# Antibody side chains against the Rieske iron-sulfur subunit of cytochrome bc1

The target, the Rieske iron-sulfur subunit of the cytochrome bc1 complex: MTVNTPDSAPAPTLSPFTRRTALAVGGLTVATVAAACGSDTTPTSTTPATGGSSAASGGTELAKVADIPDGGSLVVGQVLLARTGEAVVGHSVVCTHAGCPVQAAGANADCNCHGSQYNATTGAVLKGPATQPLAEVAVTVKDGAVLQA

The starting binder, an antibody Fv: VH: EVQLQESGPSLVKPSQTLSLTCSVTGDSVSSALWSWIRKFPGNKLEYMGYIHTDGSTGYHPSLKSRISITRDTSKNQYYLQLNSVTTEDTATYYCASETLGVWGAGTTVTVSS VL: DIVLTQSPATLSVTPGDSVSLSCRASQSILGFLHWYQQKSHESPRLLIKYASELESGIPSRFSGSGSGTDFTLSINSVETEDFGMYFCQQRYTEFLTFGGGTKLEIK

The predicted pose of the binder on its target:
């Protein structure tokens, strides 16, 4: 789980599925920001939204919890969301084998390219050729919405 | 820095086997996914196939009956064989690792009687 | 196979201009698109991965955007070393496909 992200960074990160790829880029286009925070709230002026949540940094709504099958998963942008009851966890959709996307497959996620399979909740590899888990993507649940931090 | 260099014949007769070598420096041939890509006259690119870190291969279905990709870890090289070539196989052939974002400079192969 | 259609085929500009190059996929590929530059007699060079992630060592005047089927490579204030061929590549399926390229030339 953490092994592949924090501790293994020293080697040339020549793989497109390096953890940064999945998160920093596509999923984050915080600019999707754009999405979650369109002008809507700004006009409401500083809803003294606690914690300094603004359109640019507050957190981007990825989905409603209700849209994710309980015990299942859903891909939104480049984030794989897995739901257990009211809890939701997120992982990158970038397969750790060769950088192709995974698709939601119920409680699992399947890579489009070479047949790797993952547990959507834990990110763990269930079937190779991948050997490393999916990178984690921090999400939170607030008022029935899944936000990406 | 990873570098790739193609080598092999520039002219092959129809029905023969095209054999190319990719020499890899700066990384191990067993530590990444390595592929062969070709560019036809007219600039169309075709992904031919790959060899992965565990030695498994994948070949484009249009080539599957006549392509082979292998490697030699002691020489740090990987290879393309394309059997039964025709003039339509005339192209510039590249070795590449698209996961690393690196390509060789390419080698032009003409298939002609 | 997923078809990538690039436009325009050729783009003639003066250094200092800002330009945008288009790549359109025949089906959604989410954000699984990369951009390459190839100058004459050189190997292709990766510029942008996953639609918008700037590759290490690439000048910040390059940027990428888009998802789904429509993607754009932007170059702010083109420099003389930027002239050459640009092509997109998808990594959505096992066997990659490439766009036909856009030639960026002076004038």

The starting site centres on two stretches of the target, Val93 to Gln103 and Asn112 to His114, mostly loop and rich in small residues, cysteines and histidines. Binder residues are marked HC (heavy chain) or LC (light chain) and numbered sequentially along each chain; unmarked residues belong to the target. Nothing here is measured: every structure and every effect is a prediction. Each design makes one change to the running best, initially the starting Fv, and is compared with it.

## The light-chain loops

The first design puts valine in place of LC Tyr92, and computed binding goes down sharply. This CDR-L3 tyrosine rests against target Pro101 and hydrogen-bonds to Gln103, while its backbone bonds to Asn112. With valine, the complex cannot be modelled reliably. A short, branched side chain probably cannot replace the ring's reach and broad surface.

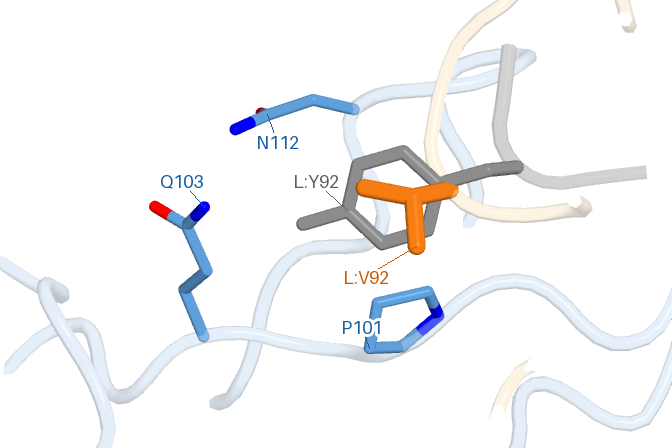
Valine in place of LC Tyr92 near target Pro101, Gln103 and Asn112, with the old side chain gray, the new one orange and target residues blue. These views use one predicted model apiece and draw its polar contacts as dashes; the description keeps to bonds found in a majority of the models.

Leucine in place of LC Phe32, in CDR-L1, is far inferior by the score. The phenyl ring covers target Val93, Val94, Cys100 and Pro101, whereas leucine yields no trustworthy placement. Both are hydrophobic, so the patch seems to need the ring's size or flatness too.

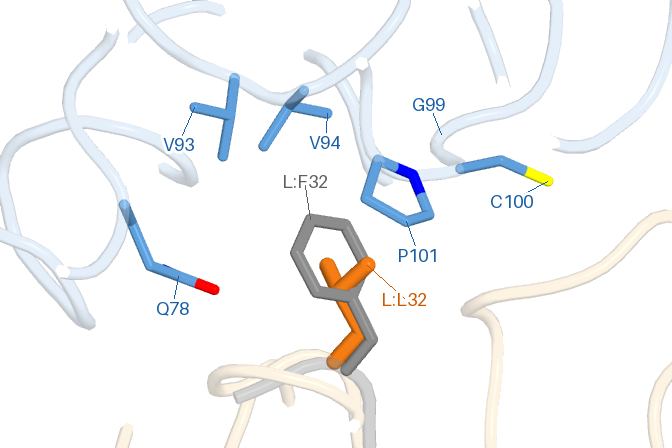
Leucine in place of LC Phe32, laid onto the earlier pose near target Val93, Val94, Cys100 and Pro101.

Alanine in place of LC Tyr50 is expected to hurt greatly. This CDR-L2 tyrosine lies against target Val94 and hydrogen-bonds to the backbone of Gly99. Alanine keeps no lasting contact, and the Fv binds in another orientation. Ring and hydroxyl disappear together, so their contributions cannot be separated.

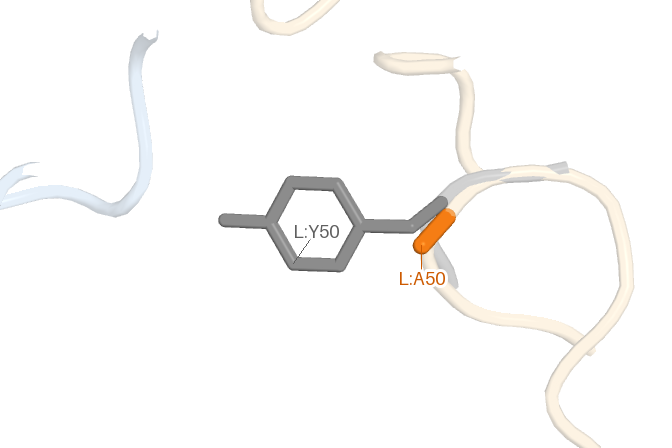
Alanine in place of LC Tyr50, with the old binder laid onto the new pose.

With aspartate in place of LC Glu94, in CDR-L3, computed binding goes down. Glutamate touches target Cys113 and His114; aspartate, in a different pose, reaches only Cys113. Since the charge is the same, the missing methylene group is the likely cause.

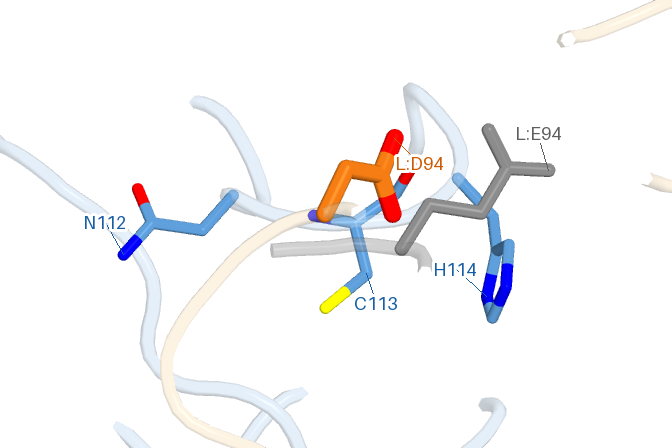
Aspartate in place of LC Glu94, beside target Asn112, Cys113 and His114.

Valine in place of LC Ser52 leaves computed binding about level. The Fv moves somewhat, but neither side chain at this CDR-L2 position engages the target consistently, so there is little to gain or lose. The starting Fv remains the running best.

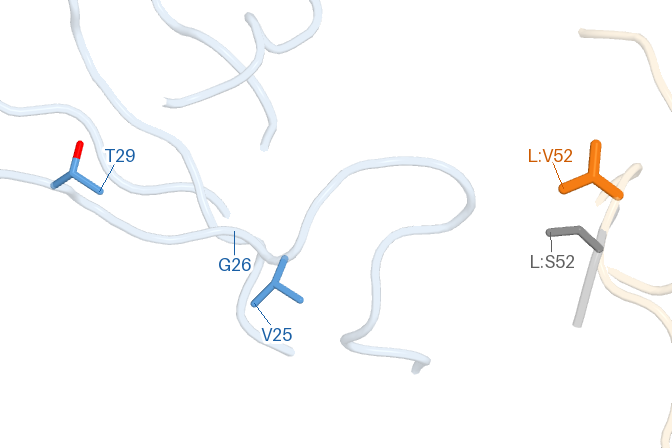
Valine in place of LC Ser52, with target Val25, Gly26 and Thr29.

Asparagine in place of LC Leu30, in CDR-L1, is superior by the score. Leucine has no persistent partner on the target. In a new pose, asparagine hydrogen-bonds to the backbone of target Gly77, and its own backbone bonds to Gln78. A small polar side chain plausibly suits exposed peptide groups better than a hydrocarbon does. This design becomes the running best.

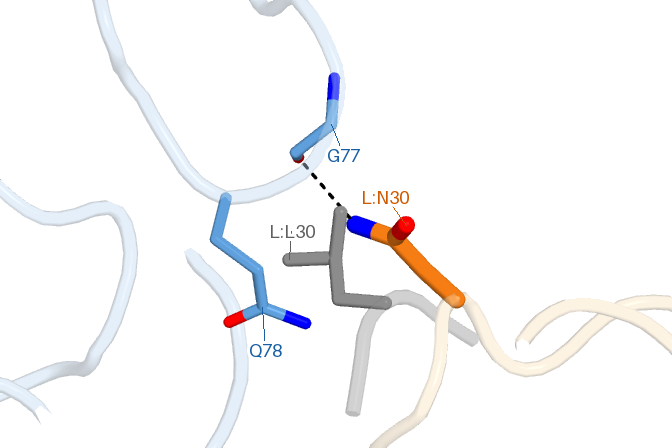
Asparagine in place of LC Leu30, beside target Gly77 and Gln78.

Serine in place of LC Glu55, in CDR-L2, is expected neither to help nor to hurt. Glutamate forms a salt bridge with target Arg19, while serine finds no regular partner and the Fv adjusts its position. The ion pair apparently adds little, as is common where water competes for the charges. Glutamate stays.

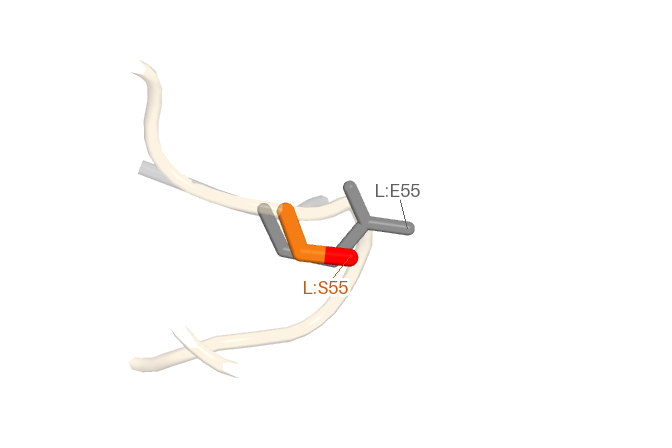
Serine in place of LC Glu55, with the old binder laid onto the new pose.

## CDR-H3 and the surrounding loops

Asparagine in place of HC Thr99 is inferior by the score. This CDR-H3 threonine sits against target Ala98. Asparagine, in a rearranged complex, only grazes Pro16 and Phe17. Threonine's methyl group may make a better neighbour for alanine than a polar amide does.

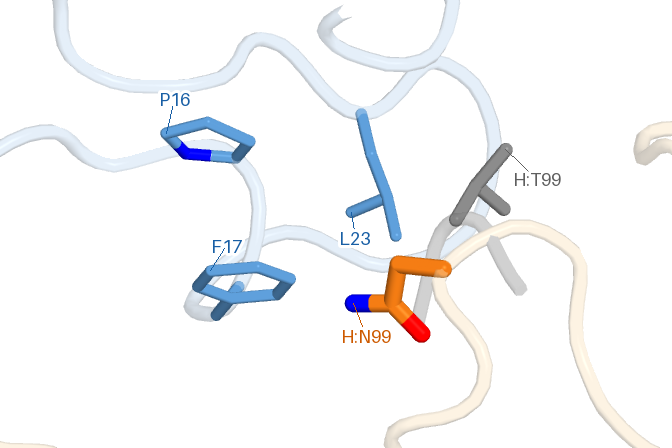
Asparagine in place of HC Thr99 near target Pro16, Phe17 and Leu23, with the old binder laid onto the new pose.

Proline in place of LC Glu94 sends computed binding far down. In the running best, glutamate contacts only target Cys113, and proline does the same. The losses lie elsewhere: as the Fv moves, HC Thr99 leaves Ala98, and the backbone of LC Tyr92 loses its hydrogen bond to Asn112. Like aspartate, proline lacks glutamate's reach, and its rigid ring may also distort CDR-L3.

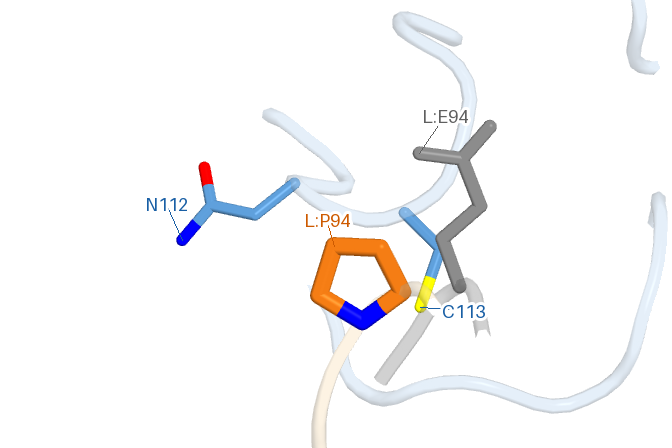
Proline in place of LC Glu94 near target Asn112 and Cys113, with the old binder laid onto the new pose.

Threonine in place of LC Phe32 is expected to hurt badly. The ring now covers target Gly99 as well as Val93, Val94, Cys100 and Pro101. Threonine, like leucine, gives no dependable model of the complex. Both results suggest that this patch needs a broad aromatic face.

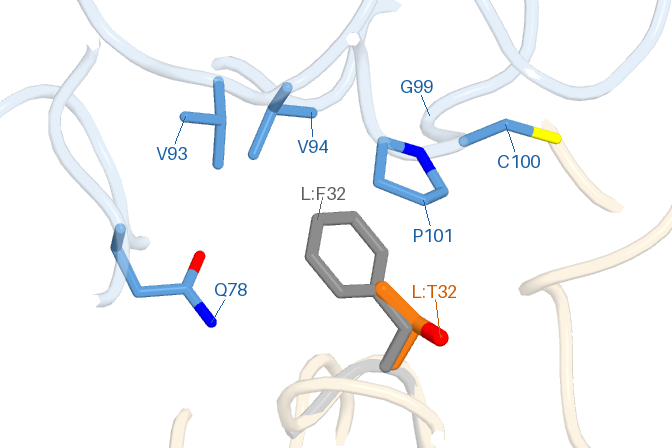
Threonine in place of LC Phe32, laid onto the earlier pose near target Val93, Val94, Gly99, Cys100 and Pro101.

When a design puts glutamate in place of HC Gly101, computed binding goes down steeply. Glycine merely brushes target Phe17, and glutamate, in another pose, merely brushes Asn4. Such faint contacts do not explain the result. CDR-H3 may need glycine's flexibility, or lack room for a charged side chain.

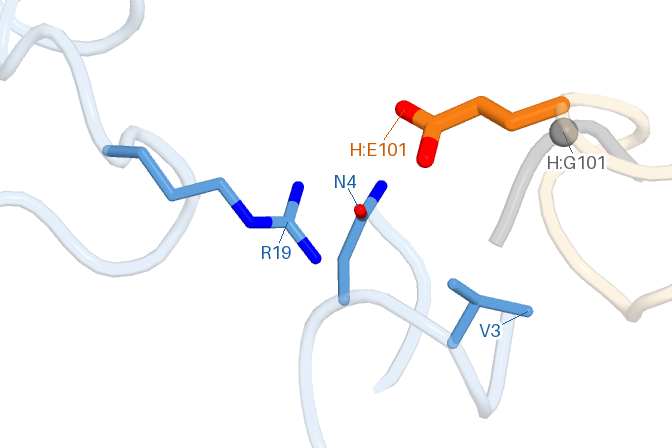
Glutamate in place of HC Gly101 near target Val3, Asn4 and Arg19, with the old binder laid onto the new pose.

Glutamine in place of HC Tyr50, in CDR-H2, is much inferior by the score. Tyrosine leans against target His114. Glutamine hydrogen-bonds to that histidine instead, with the Fv differently oriented. The new bond evidently does not repay the loss of the aromatic ring.

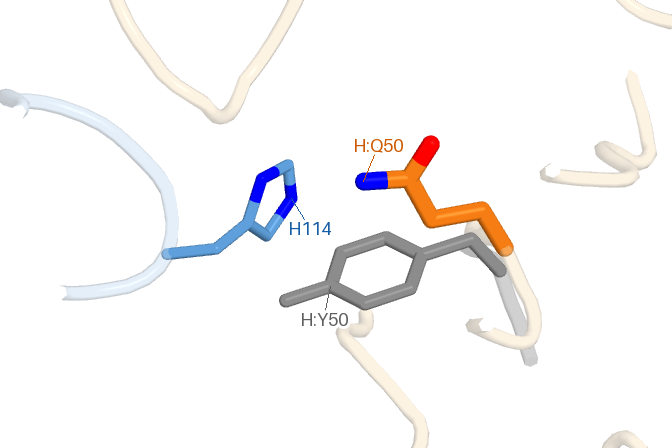
Glutamine in place of HC Tyr50, beside target His114.

Glycine in place of HC Leu100 is expected to hurt considerably. Leucine's backbone hydrogen-bonds to target Arg19; with glycine, the bond is gone and the binding mode changes. Glycine has the same backbone groups, so the leucine side chain probably acts indirectly, by supporting the shape of CDR-H3.

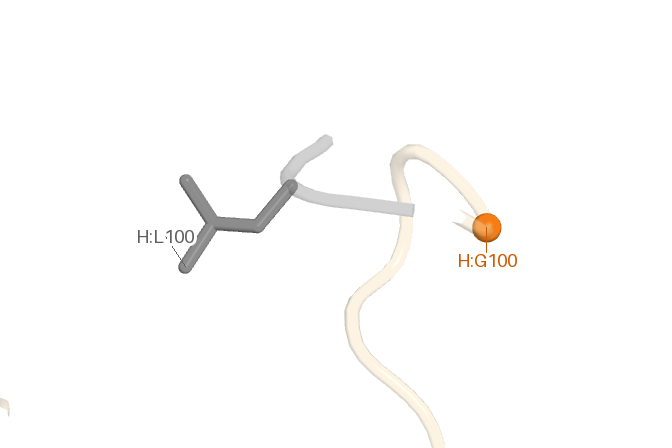
Glycine in place of HC Leu100, with the old binder laid onto the new pose.

With threonine in place of HC Leu100, computed binding again goes far down. The backbone bond to target Arg19 is lost, nothing durable replaces it, and the Fv reorients. Having some side chain is not enough, which suggests that the loop relies on leucine's hydrophobic bulk. The running best still carries only LC Asn30 as a change.

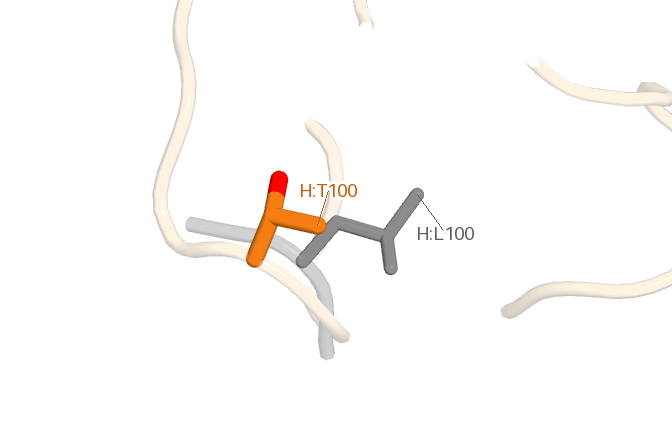
Threonine in place of HC Leu100, with the old binder laid onto the new pose.

## CDR-H2 and the light-chain rim

Aspartate in place of HC His52 makes computed binding go up strongly. In the running best, this histidine touches target His97 and Pro129 but lacks the hydrogen bond to His97 that it has in the starting Fv. Aspartate, in a new pose, both nestles against His97 and hydrogen-bonds to it. A carboxylate is a good acceptor for an imidazole NH, which may explain the gain, although the new pose could also contribute. This design, with LC Asn30 and HC Asp52, becomes the running best.

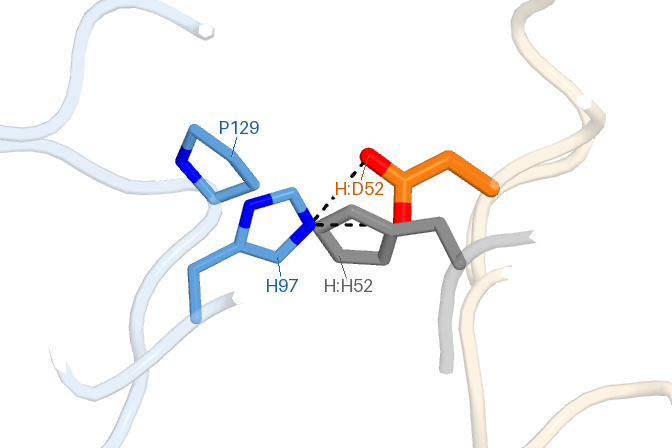
Aspartate in place of HC His52, beside target His97 and Pro129.

Threonine in place of LC Asn30 is about equal by the score. The hydrogen bonds to target Gly77 and Gln78 give way to a light touch on Gln78, while a shift of the Fv brings LC Phe32 against Gly99. That contact may compensate, or the bonds may matter less than having a small polar residue here. Asparagine is retained.

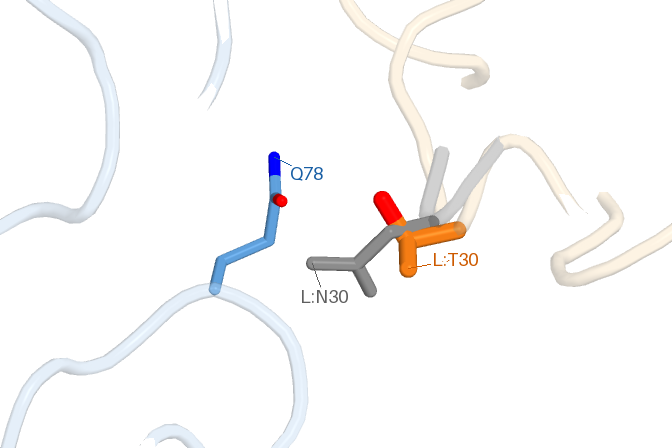
Threonine in place of LC Asn30 near target Gln78, with the old binder laid onto the new pose.

Valine in place of LC Ser56, in CDR-L2, leaves computed binding essentially unchanged. Serine only skims target Pro12, and valine, after some movement of the Fv, holds no contact. The position appears peripheral, and serine stays.

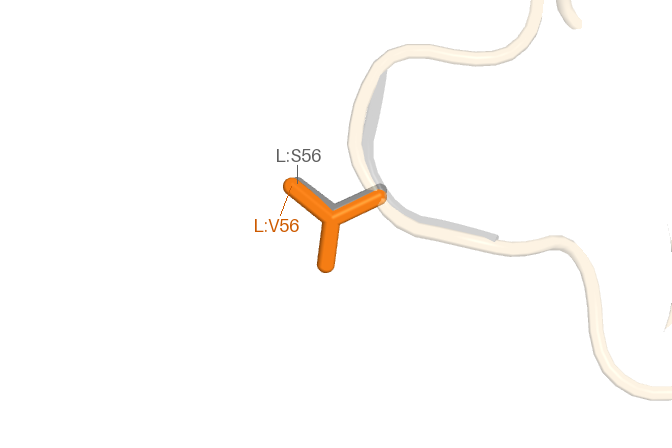
Valine in place of LC Ser56, with the old binder laid onto the new pose.

## The whole interface

The best design overall has asparagine in place of LC Leu30 and aspartate in place of HC His52. It is far superior to the starting Fv by the score, and its interface is predicted with confidence.

Its sequence: VH: EVQLQESGPSLVKPSQTLSLTCSVTGDSVSSALWSWIRKFPGNKLEYMGYIDTDGSTGYHPSLKSRISITRDTSKNQYYLQLNSVTTEDTATYYCASETLGVWGAGTTVTVSS VL: DIVLTQSPATLSVTPGDSVSLSCRASQSINGFLHWYQQKSHESPRLLIKYASELESGIPSRFSGSGSGTDFTLSINSVETEDFGMYFCQQRYTEFLTFGGGTKLEIK

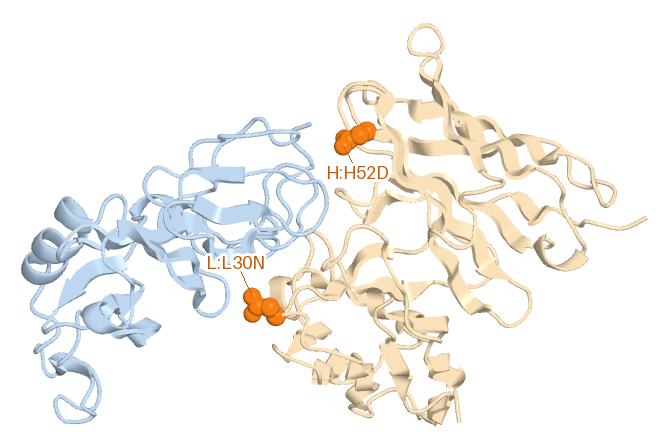
The final complex, with the target pale blue, the binder pale orange and the side chains that differ from the start as orange spheres.

The predictions favor an aromatic core: LC Phe32 over target Val93, Val94, Cys100 and Pro101, LC Tyr50 at Val94 and the Gly99 backbone, LC Tyr92 against Pro101, and HC Tyr50 against His114. LC Arg91, at Gly99 and Cys100, and HC Leu33, at His114, also contribute contacts but are untested.

Around this core, they favor aspartate at HC position 52 to hydrogen-bond with target His97, and a small polar residue, asparagine or threonine, at LC position 30 near Gln78. HC Thr99 suits Ala98, and the full length of LC Glu94 is preferred beside Cys113. HC Leu100 and HC Gly101 are best kept, probably for the shape of CDR-H3. LC positions 52, 55 and 56 tolerate the changes tried, without predicted gain.

The changes to avoid, on these predictions, are trading an interface ring for a smaller side chain, even one that adds a hydrogen bond, putting aspartate or proline at LC position 94, and disturbing HC positions 99 to 101.